The surface this nanobody covers on acylphosphatase from Bacteroidota is mostly helical, with an adjoining loop and a little strand. It offers a mixture of aromatic rings, aliphatic and charged side chains, and exposed backbone.

The target sequence: MPVKSIFLVIAGRVQGVGYRYFAQHKAVELNLSGWVKNTPDGKVEIEATGEPENLNVFVGWMKIGPARAIIKTFAVSEITPTRTFTNFTIR

The starting nanobody: QLQLVESGGGLVQAGGSLRLSCTASGSVAKMGWFRQGPGKEREFVAYINWVIGSTYYADSVKGRFTISRDNAKNTLYLQMNSLKSEDTAVYYCAAGTGYNSLISVWGKGTRVTVSS

Predicted starting complex, target first:
Amino acid sequence: MPVKSIFLVIAGRVQGVGYRYFAQHKAVELNLSGWVKNTPDGKVEIEATGEPENLNVFVGWMKIGPARAIIKTFAVSEITPTRTFTNFTIR
Amino acid sequence: QLQLVESGGGLVQAGGSLRLSCTASGSVAKMGWFRQGPGKEREFVAYINWVIGSTYYADSVKGRFTISRDNAKNTLYLQMNSLKSEDTAVYYCAAGTGYNSLISVWGKGTRVTVSS
């Protein structure tokens, strides 16, 4: 199966709640590569690449988030990857 | 180790209703439902924040499905109304466990078939 790449933007109570650590952990479980970062305006951004089935499950977990997170808005788009990633990092 | 056990699946006519249950064997902070239809990828359905009670739904089920909880029974519910053939799927209960919900735990699933 060809891999896909997606980009996520998540807003709400999503910084300072372990969201990036949660995202990295789920990505590793699901064999995804890419990155997650906090933005200056209080959001979280993610680029993720992997098998479509695993990406769908990952998106589901990102909508759930870690225990202390409160998701208010959630955007996902399919993208052309910015480059090849071999792991999933926190930026 | 945390276990999740789903029940309530079955055969139902389009337009009908069904309620799924998922009982957790231990403490959880957030729980939710995913589903996988025939020949389709597994997708998110809904979740509830166990502590504050806030909910989140996939667009495809908004207005038709309601997620809820019973703290005393440690049980998550999914009330499914106005069922459509495209709701036919195996429904999976999921929770994050461990520190900050880092470890994913899944139920074995319960099958829902919506006949036209």

Residues are numbered sequentially along each chain, not by an antibody scheme. On the target, one helix carries Phe22, His25, Lys26 and Glu29, while another carries Trp61, Lys63 and Ile64 and leads into the loop from Gly65 to Ala69. Every structure and every change in binding here is computed, not measured. Each variant is compared with the baseline, the best design up to that point.

## Tyrosine at 30

The binder's Lys30, in CDR1, hydrogen-bonds to the target backbone at Ile64, Pro66 and Ala69 and lies against Ile64, Pro66 and Ala67. How would you characterise the impact of K30Y on the bound state?

It is predicted to be greatly destabilised, and no reliable arrangement of the complex emerges. A rigid phenol probably cannot replace an ammonium group that reaches several backbone carbonyls at once.

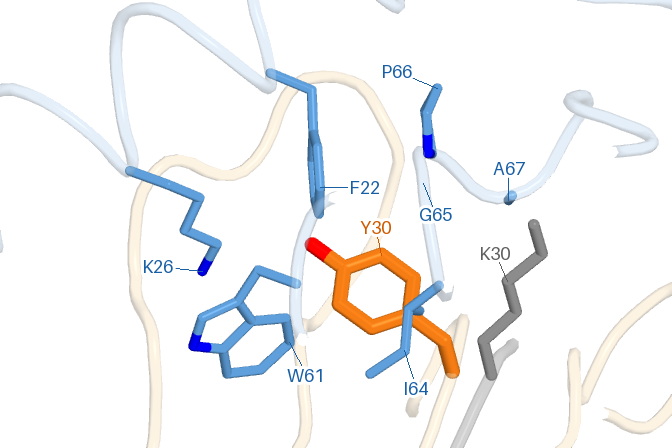
K30Y is shown near Ile64, Pro66 and Ala67, with the old side chain gray, the new one orange and target residues blue. These views use one predicted model apiece and draw its polar contacts as dashes; the discussion ignores those that don't recur across predictions.

## Tyrosine at 104

In the binder's CDR3, Ser104 hydrogen-bonds to the target's Lys26 and Glu29 and touches Trp61. Can S104Y be regarded as beneficial?

No, it is predicted to be highly detrimental. The ring meets Phe22, Trp61 and Ile64 and bonds to the Gly65 backbone, but the serine's hydrogen bonds vanish, as do contacts made by the binder's Arg42 and Ala94. Accommodating it seemingly shifts the whole binder.

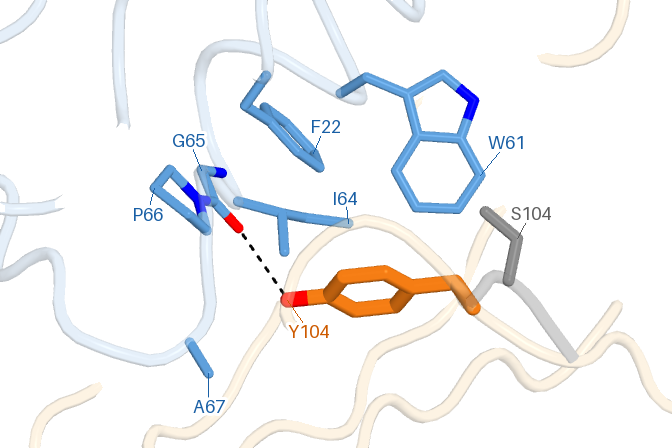
S104Y appears beside target Phe22, Trp61, Ile64 and Gly65, with the old binder laid onto the new pose.

## Arginine at 104

S104R replaces the same serine, between the target's Lys26 and Glu29, with a long, positive side chain. Does it weaken the interaction?

Yes, the computed interaction is far weaker, with no dependable pose. Arginine might pair with Glu29, but its bulk and the like charge of Lys26 plausibly outweigh that.

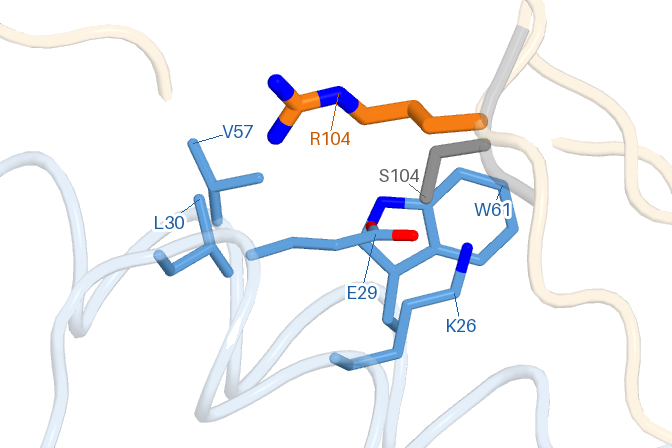
S104R is drawn with target Lys26, Glu29 and Trp61.

## Leucine at 47

The binder's Tyr47, at the edge of CDR2, rests against the target's Lys63 and Ile64. Do you suppose Y47L holds the target more firmly than the baseline does?

No, much less firmly in the prediction, and the binder's placement becomes uncertain. Leucine is hydrophobic, but probably lacks the reach and flat face to cover this helix end.

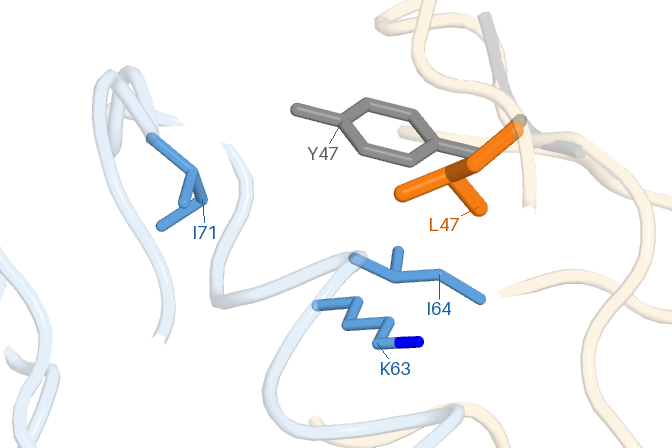
Y47L is overlaid on the baseline pose near target Lys63, Ile64 and Ile71.

## Glycine at 102

Leu102 in the binder's CDR3 nestles against the target's Tyr21, Phe22 and His25, while its backbone hydrogen-bonds to His25 and Lys26. What does L102G do to the interaction?

It loosens the modelled interaction severely, leaving no trustworthy pose. The likely cause is lost hydrophobic cover over those rings, perhaps compounded by a floppier loop.

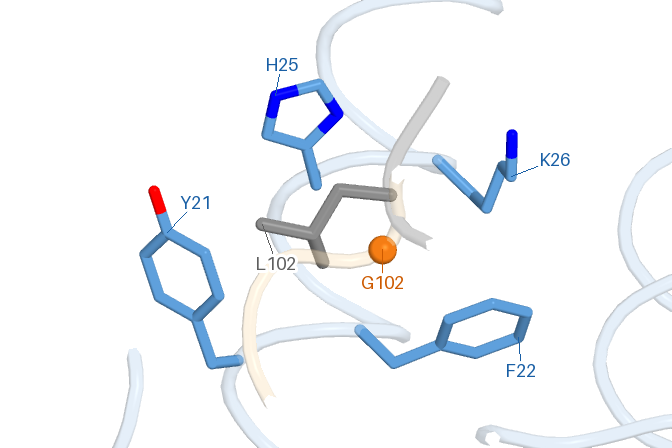
L102G is shown with target Tyr21, Phe22, His25 and Lys26.

## Serine at 97

The binder's Thr97, also in CDR3, makes no lasting contact with the target. In your view, is T97S a gain or a loss for binding?

It is a predicted gain, and this variant becomes the baseline. Ser97 has no steady target contact either. Elsewhere, binder Lys30 stops leaning on target Pro66, and binder Arg42 loses its backbone hydrogen bond to target Glu53. These contacts do not explain the improvement.

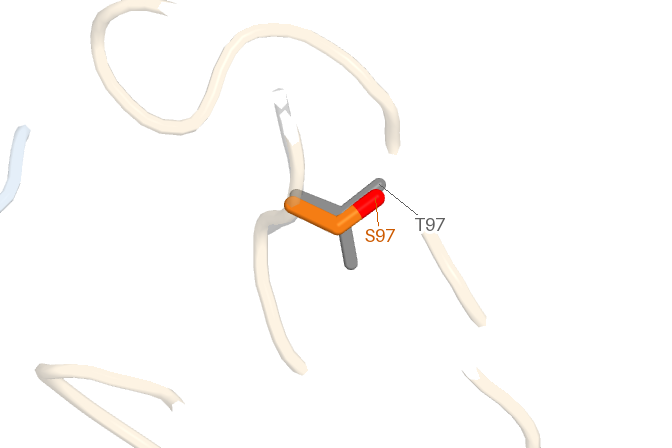
T97S is shown with no target residue near enough to draw.

## Proline at 102

Return to the binder's Leu102, lying across the target's Tyr21, Phe22 and His25. How would you describe the effect of L102P on the bound state?

The modelled complex is strongly destabilised. Proline still touches Tyr21 and His25 and keeps the backbone bond to Lys26, but loses Phe22 and the bond to His25. Its short, constrained ring probably fits this helix poorly, although binder Lys30 regains its contact with target Pro66.

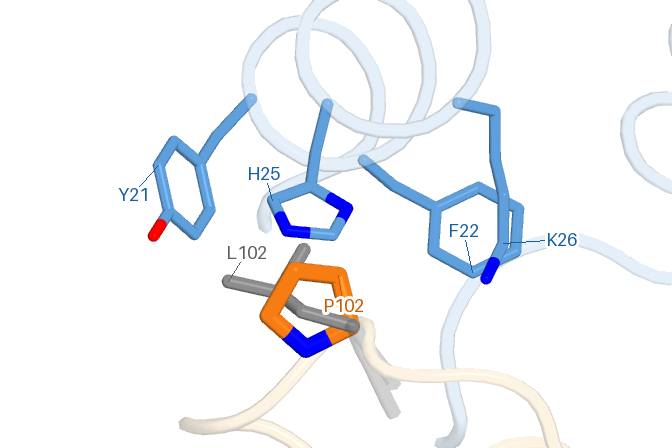
L102P appears against target Tyr21, Phe22, His25 and Lys26.

## Aspartate at 52

Ile52, in the binder's CDR2, touches Ile70 on a target strand. Can I52D be counted as helpful for engaging the target?

No, it is predicted to be inconsequential, and the baseline keeps isoleucine. Aspartate finds no steady partner, which suggests that the Ile70 contact contributes little.

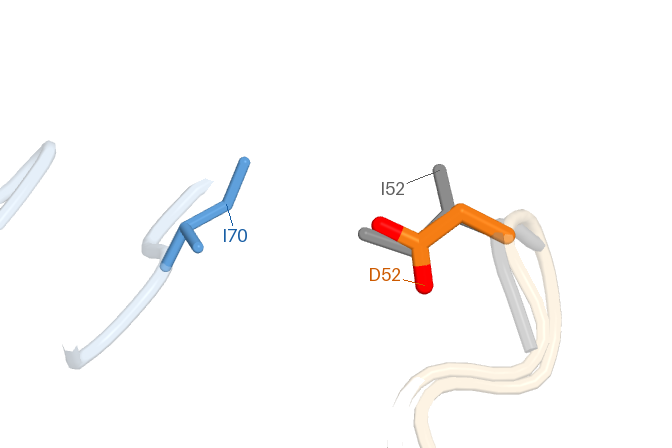
I52D is drawn beside target Ile70.

## Asparagine at 104

The baseline's Ser104 still bonds to the target's Lys26 and Glu29 and touches Trp61. Does S104N, which keeps a polar side chain, weaken the interaction?

Yes, predicted binding falls sharply. Asparagine retains those partners and also presses on Lys26, and binder Ser101 gains a bond to the target's Ala67 backbone. However, binder Phe44 leaves target Ile64, and binder Leu102 loses its backbone bond to target His25. Even modest extra bulk may disturb the fit elsewhere.

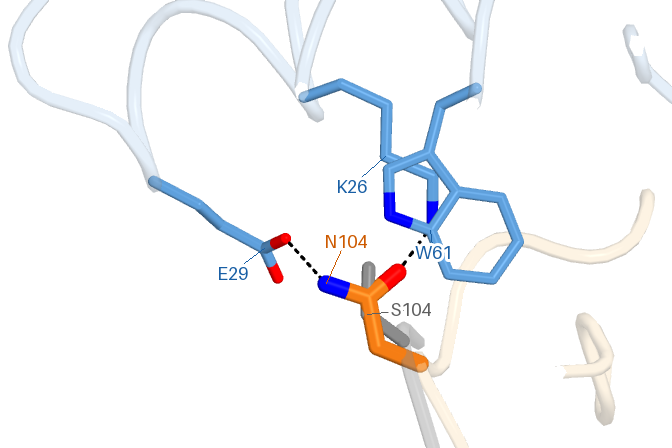
S104N is shown among target Lys26, Glu29 and Trp61.

## Tryptophan at 30

The binder's Lys30 continues to bond to the target backbone at Ile64, Pro66 and Ala69. Would K30W leave the target more firmly bound?

No, binding is expected to be far less firm, and no convincing pose is found. As with tyrosine, aromatic surface seems a poor exchange for lysine's hydrogen bonds.

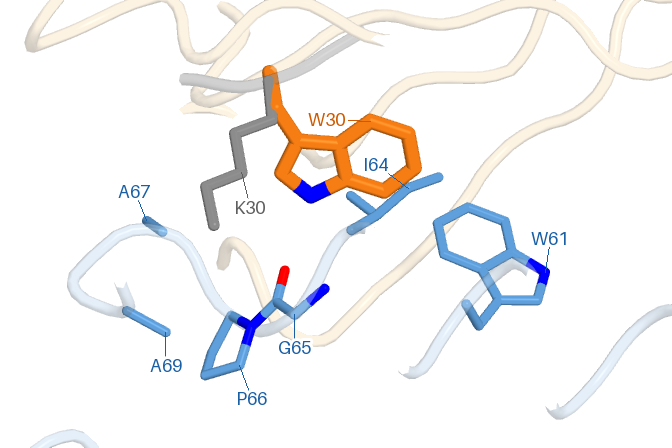
K30W is overlaid on the baseline pose near target Ile64, Pro66, Ala67 and Ala69.

## Tryptophan at 103

Ile103, in the binder's CDR3, only grazes the target's Lys26. What would you say I103W does to the interaction?

The predicted interaction loosens drastically, and the complex has no well-defined geometry. The large indole may crowd the interface or distort the loop between the binder's Leu102 and Ser104.

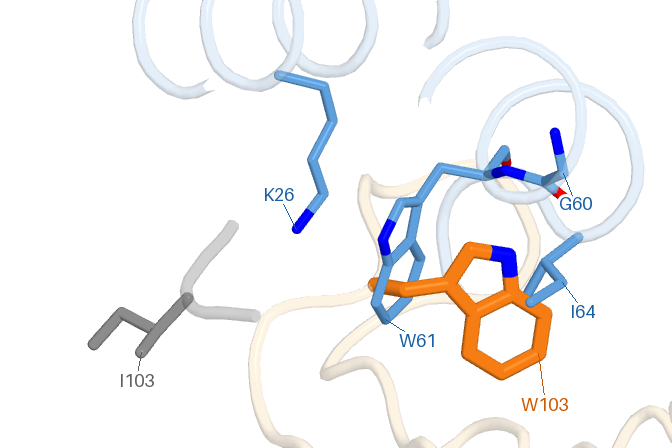
I103W is superimposed on the baseline pose with target Lys26, Trp61 and Ile64.

## Alanine at 96

The binder's Gly96, early in CDR3, makes only glancing contact with the target's Trp61. Is G96A a gain or a loss?

It is a large computed loss. Alanine still scarcely reaches Trp61, and binder Ser104 loses its hydrogen bond to target Glu29. The methyl group may perturb the loop without adding useful packing.

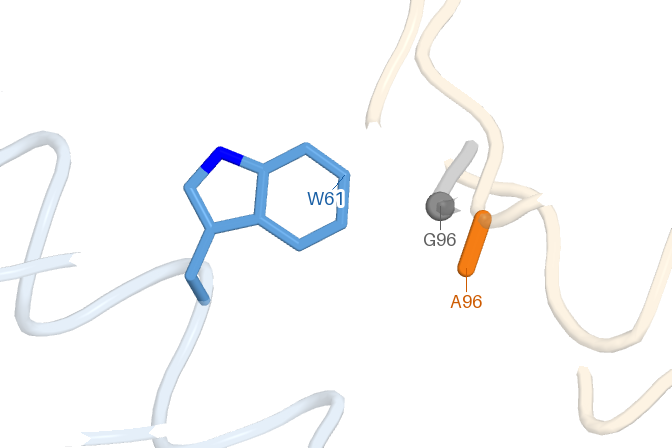
G96A is drawn next to target Trp61.

## Isoleucine at 104

S104I puts a branched hydrocarbon where the binder's serine bonds to the target's Lys26 and Glu29. How does the bound state respond?

It is heavily destabilised in the prediction, with no settled pose. Isoleucine's side chain cannot hydrogen-bond and, like the other replacements here, is probably too large.

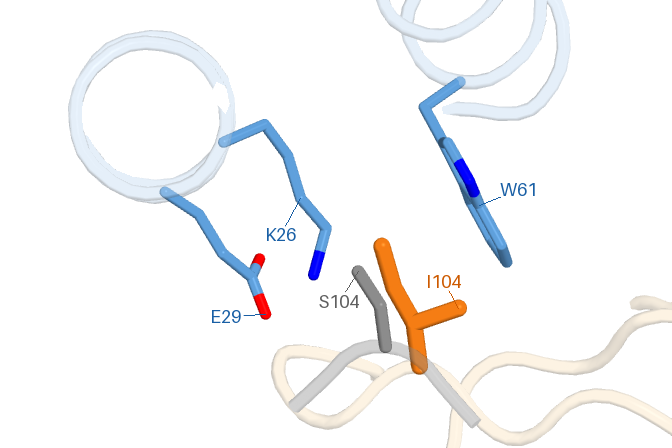
S104I appears with target Lys26, Glu29 and Trp61.

## Methionine at 103

I103M gives the binder a flexible side chain of similar size where Ile103 brushes the target's Lys26. Can this mutation be regarded as beneficial?

No, it is very detrimental to predicted binding, and the docking is uncertain. Size alone cannot explain both this and tryptophan, so isoleucine's branched shape may be supporting CDR3.

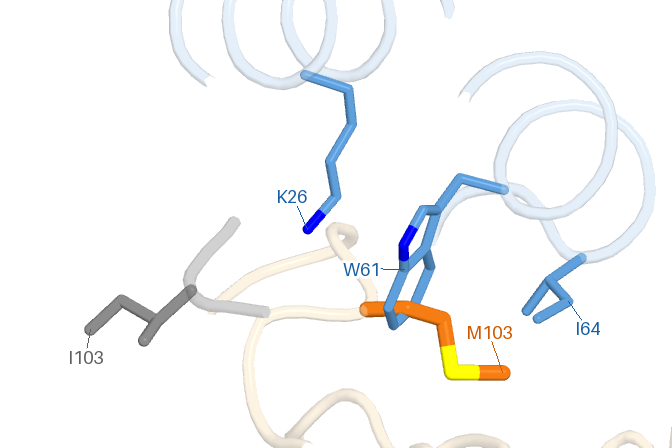
I103M is laid onto the baseline pose beside target Lys26, Trp61 and Ile64.

## Arginine at 96

G96R introduces length and charge where the binder's glycine hardly meets the target's Trp61. Does it weaken the interaction?

Yes, the modelled interaction is much weaker, and no credible pose results. Burying a charge among the target's Phe22, Trp61 and Ile64 would probably be costly.

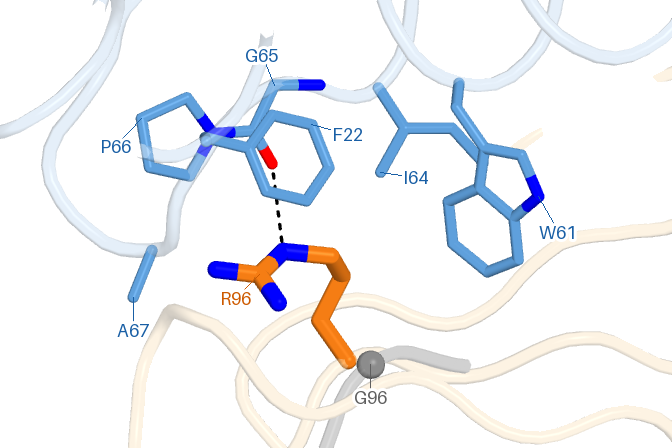
G96R is shown near target Phe22, Trp61, Ile64 and Pro66.

## Tryptophan at 95

Ala95, at the base of the binder's CDR3, lies just within reach of the target's Trp61. Might A95W hold the target more firmly than the baseline does?

No, the predicted hold is far weaker. Despite its size, the new ring also only skims Trp61. The contacts offer no explanation, though strain within the binder is possible.

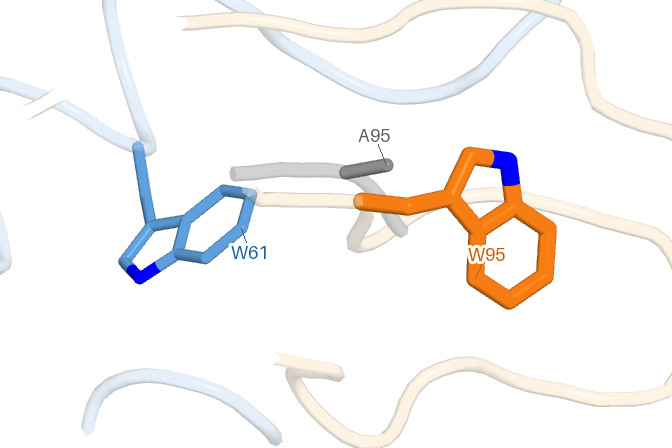
A95W is drawn alongside target Trp61.

## Isoleucine at 96

Consider again the binder's Gly96 and its faint contact with the target's Trp61. What does G96I do to the interaction?

It tightens the predicted interaction, and the mutation joins T97S in the baseline. Isoleucine sits against Phe22 and Trp61, while binder Ser101 now touches target Pro66 and bonds to the Ala67 backbone. Hydrogen bonds from binder Leu102 to target Lys26 and from binder Ser104 to target Glu29 are lost. A hydrophobic bridge between the helices, which alanine is too short to make, plausibly repays that cost.

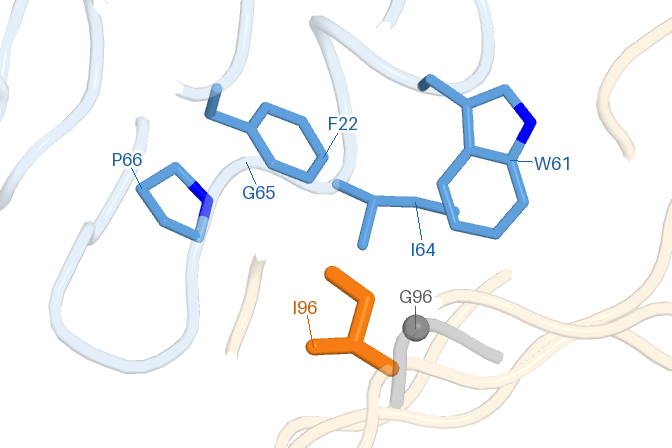
G96I is shown with target Phe22, Trp61, Ile64 and Pro66.

## Phenylalanine at 96

The binder's Ile96 now contacts the target's Phe22 and Trp61. Would you call I96F a gain or a loss?

It is a steep predicted loss. Phenylalanine keeps those partners and adds Ile64, Gly65 and Pro66, yet binder Ser101 loses its bond to the target's Ala67 backbone. The ring probably overfills the space, so touching more need not mean fitting better.

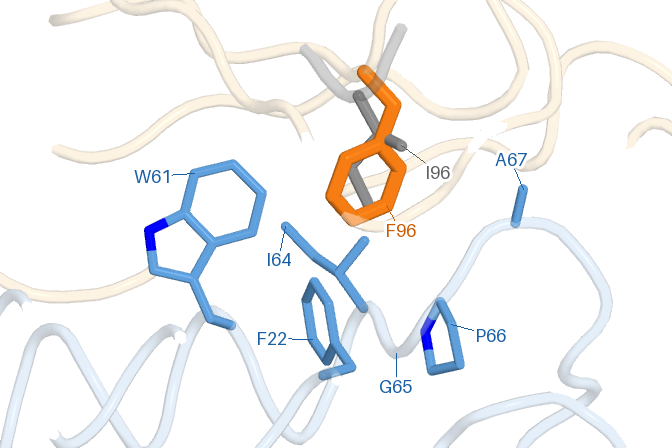
I96F appears among target Phe22, Trp61, Ile64, Gly65 and Pro66.

## Tryptophan at 47

The binder's Tyr47 lies over the target's Lys63 and Ile64. How would you characterise the impact of Y47W on the bound state?

The computed complex is greatly destabilised. Tryptophan keeps those contacts and even adds a hydrogen bond to the Lys63 backbone, so the contacts do not account for the result. Taken with leucine, it suggests a site sensitive to side-chain shape.

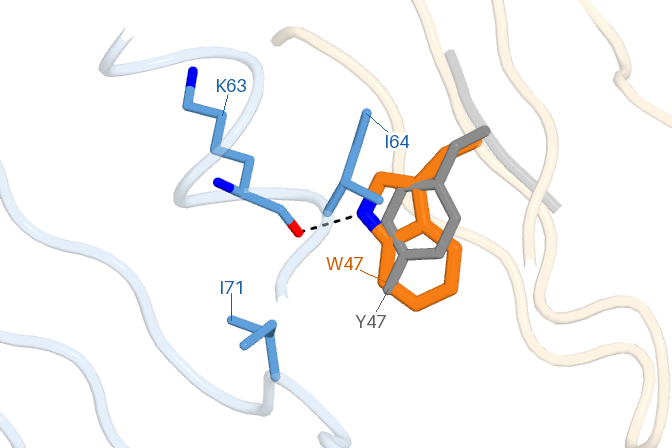
Y47W is drawn with target Lys63, Ile64 and Ile71.

## What this surface asks of a binder

The best design of the series carries T97S and G96I, and its predicted binding is far better than that of the start, with a confidently modelled interface.

Its sequence: QLQLVESGGGLVQAGGSLRLSCTASGSVAKMGWFRQGPGKEREFVAYINWVIGSTYYADSVKGRFTISRDNAKNTLYLQMNSLKSEDTAVYYCAAISGYNSLISVWGKGTRVTVSS

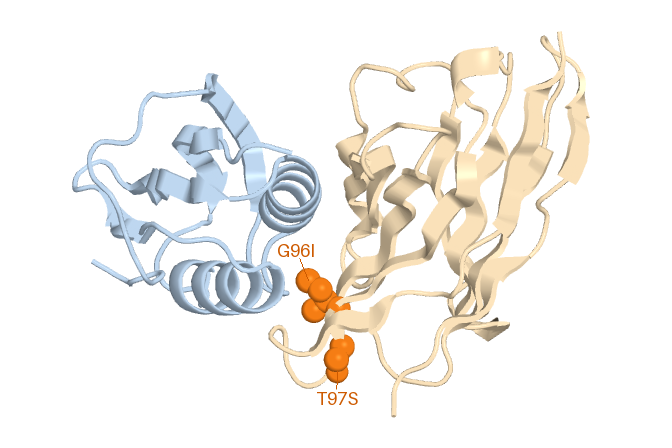
The whole final complex shows the target in pale blue and the binder in pale orange, with the side chains changed by T97S and G96I as orange spheres.

The predictions favor a hydrophobic centre around the target's Trp61 and Ile64, supplied by the binder's Phe34, Phe44, Tyr47, Ala94 and Trp106. At binder position 96 they favor a medium-sized, branched hydrocarbon reaching both Phe22 and Trp61 of the target, and at 102 a leucine covering Phe22 and His25.

Around that centre, they favor precise polar contacts: binder Lys30 to the target backbone where helix becomes loop, binder Ser101 to the same loop, and a small serine at 104 beside target Lys26. Within the binder, Ala95, Ser97 and Ile103 are preferred to the alternatives tried despite little or no direct contact, whereas position 52 tolerates aspartate.

The predictions argue against aromatic rings at binder positions 30, 95, 96 and 103, alanine or arginine at 96, and enlarging Ser104. They also discourage exchanging Tyr47, Leu102 or Ile103, since a hydrophobic side chain seems to serve here only when its shape fits.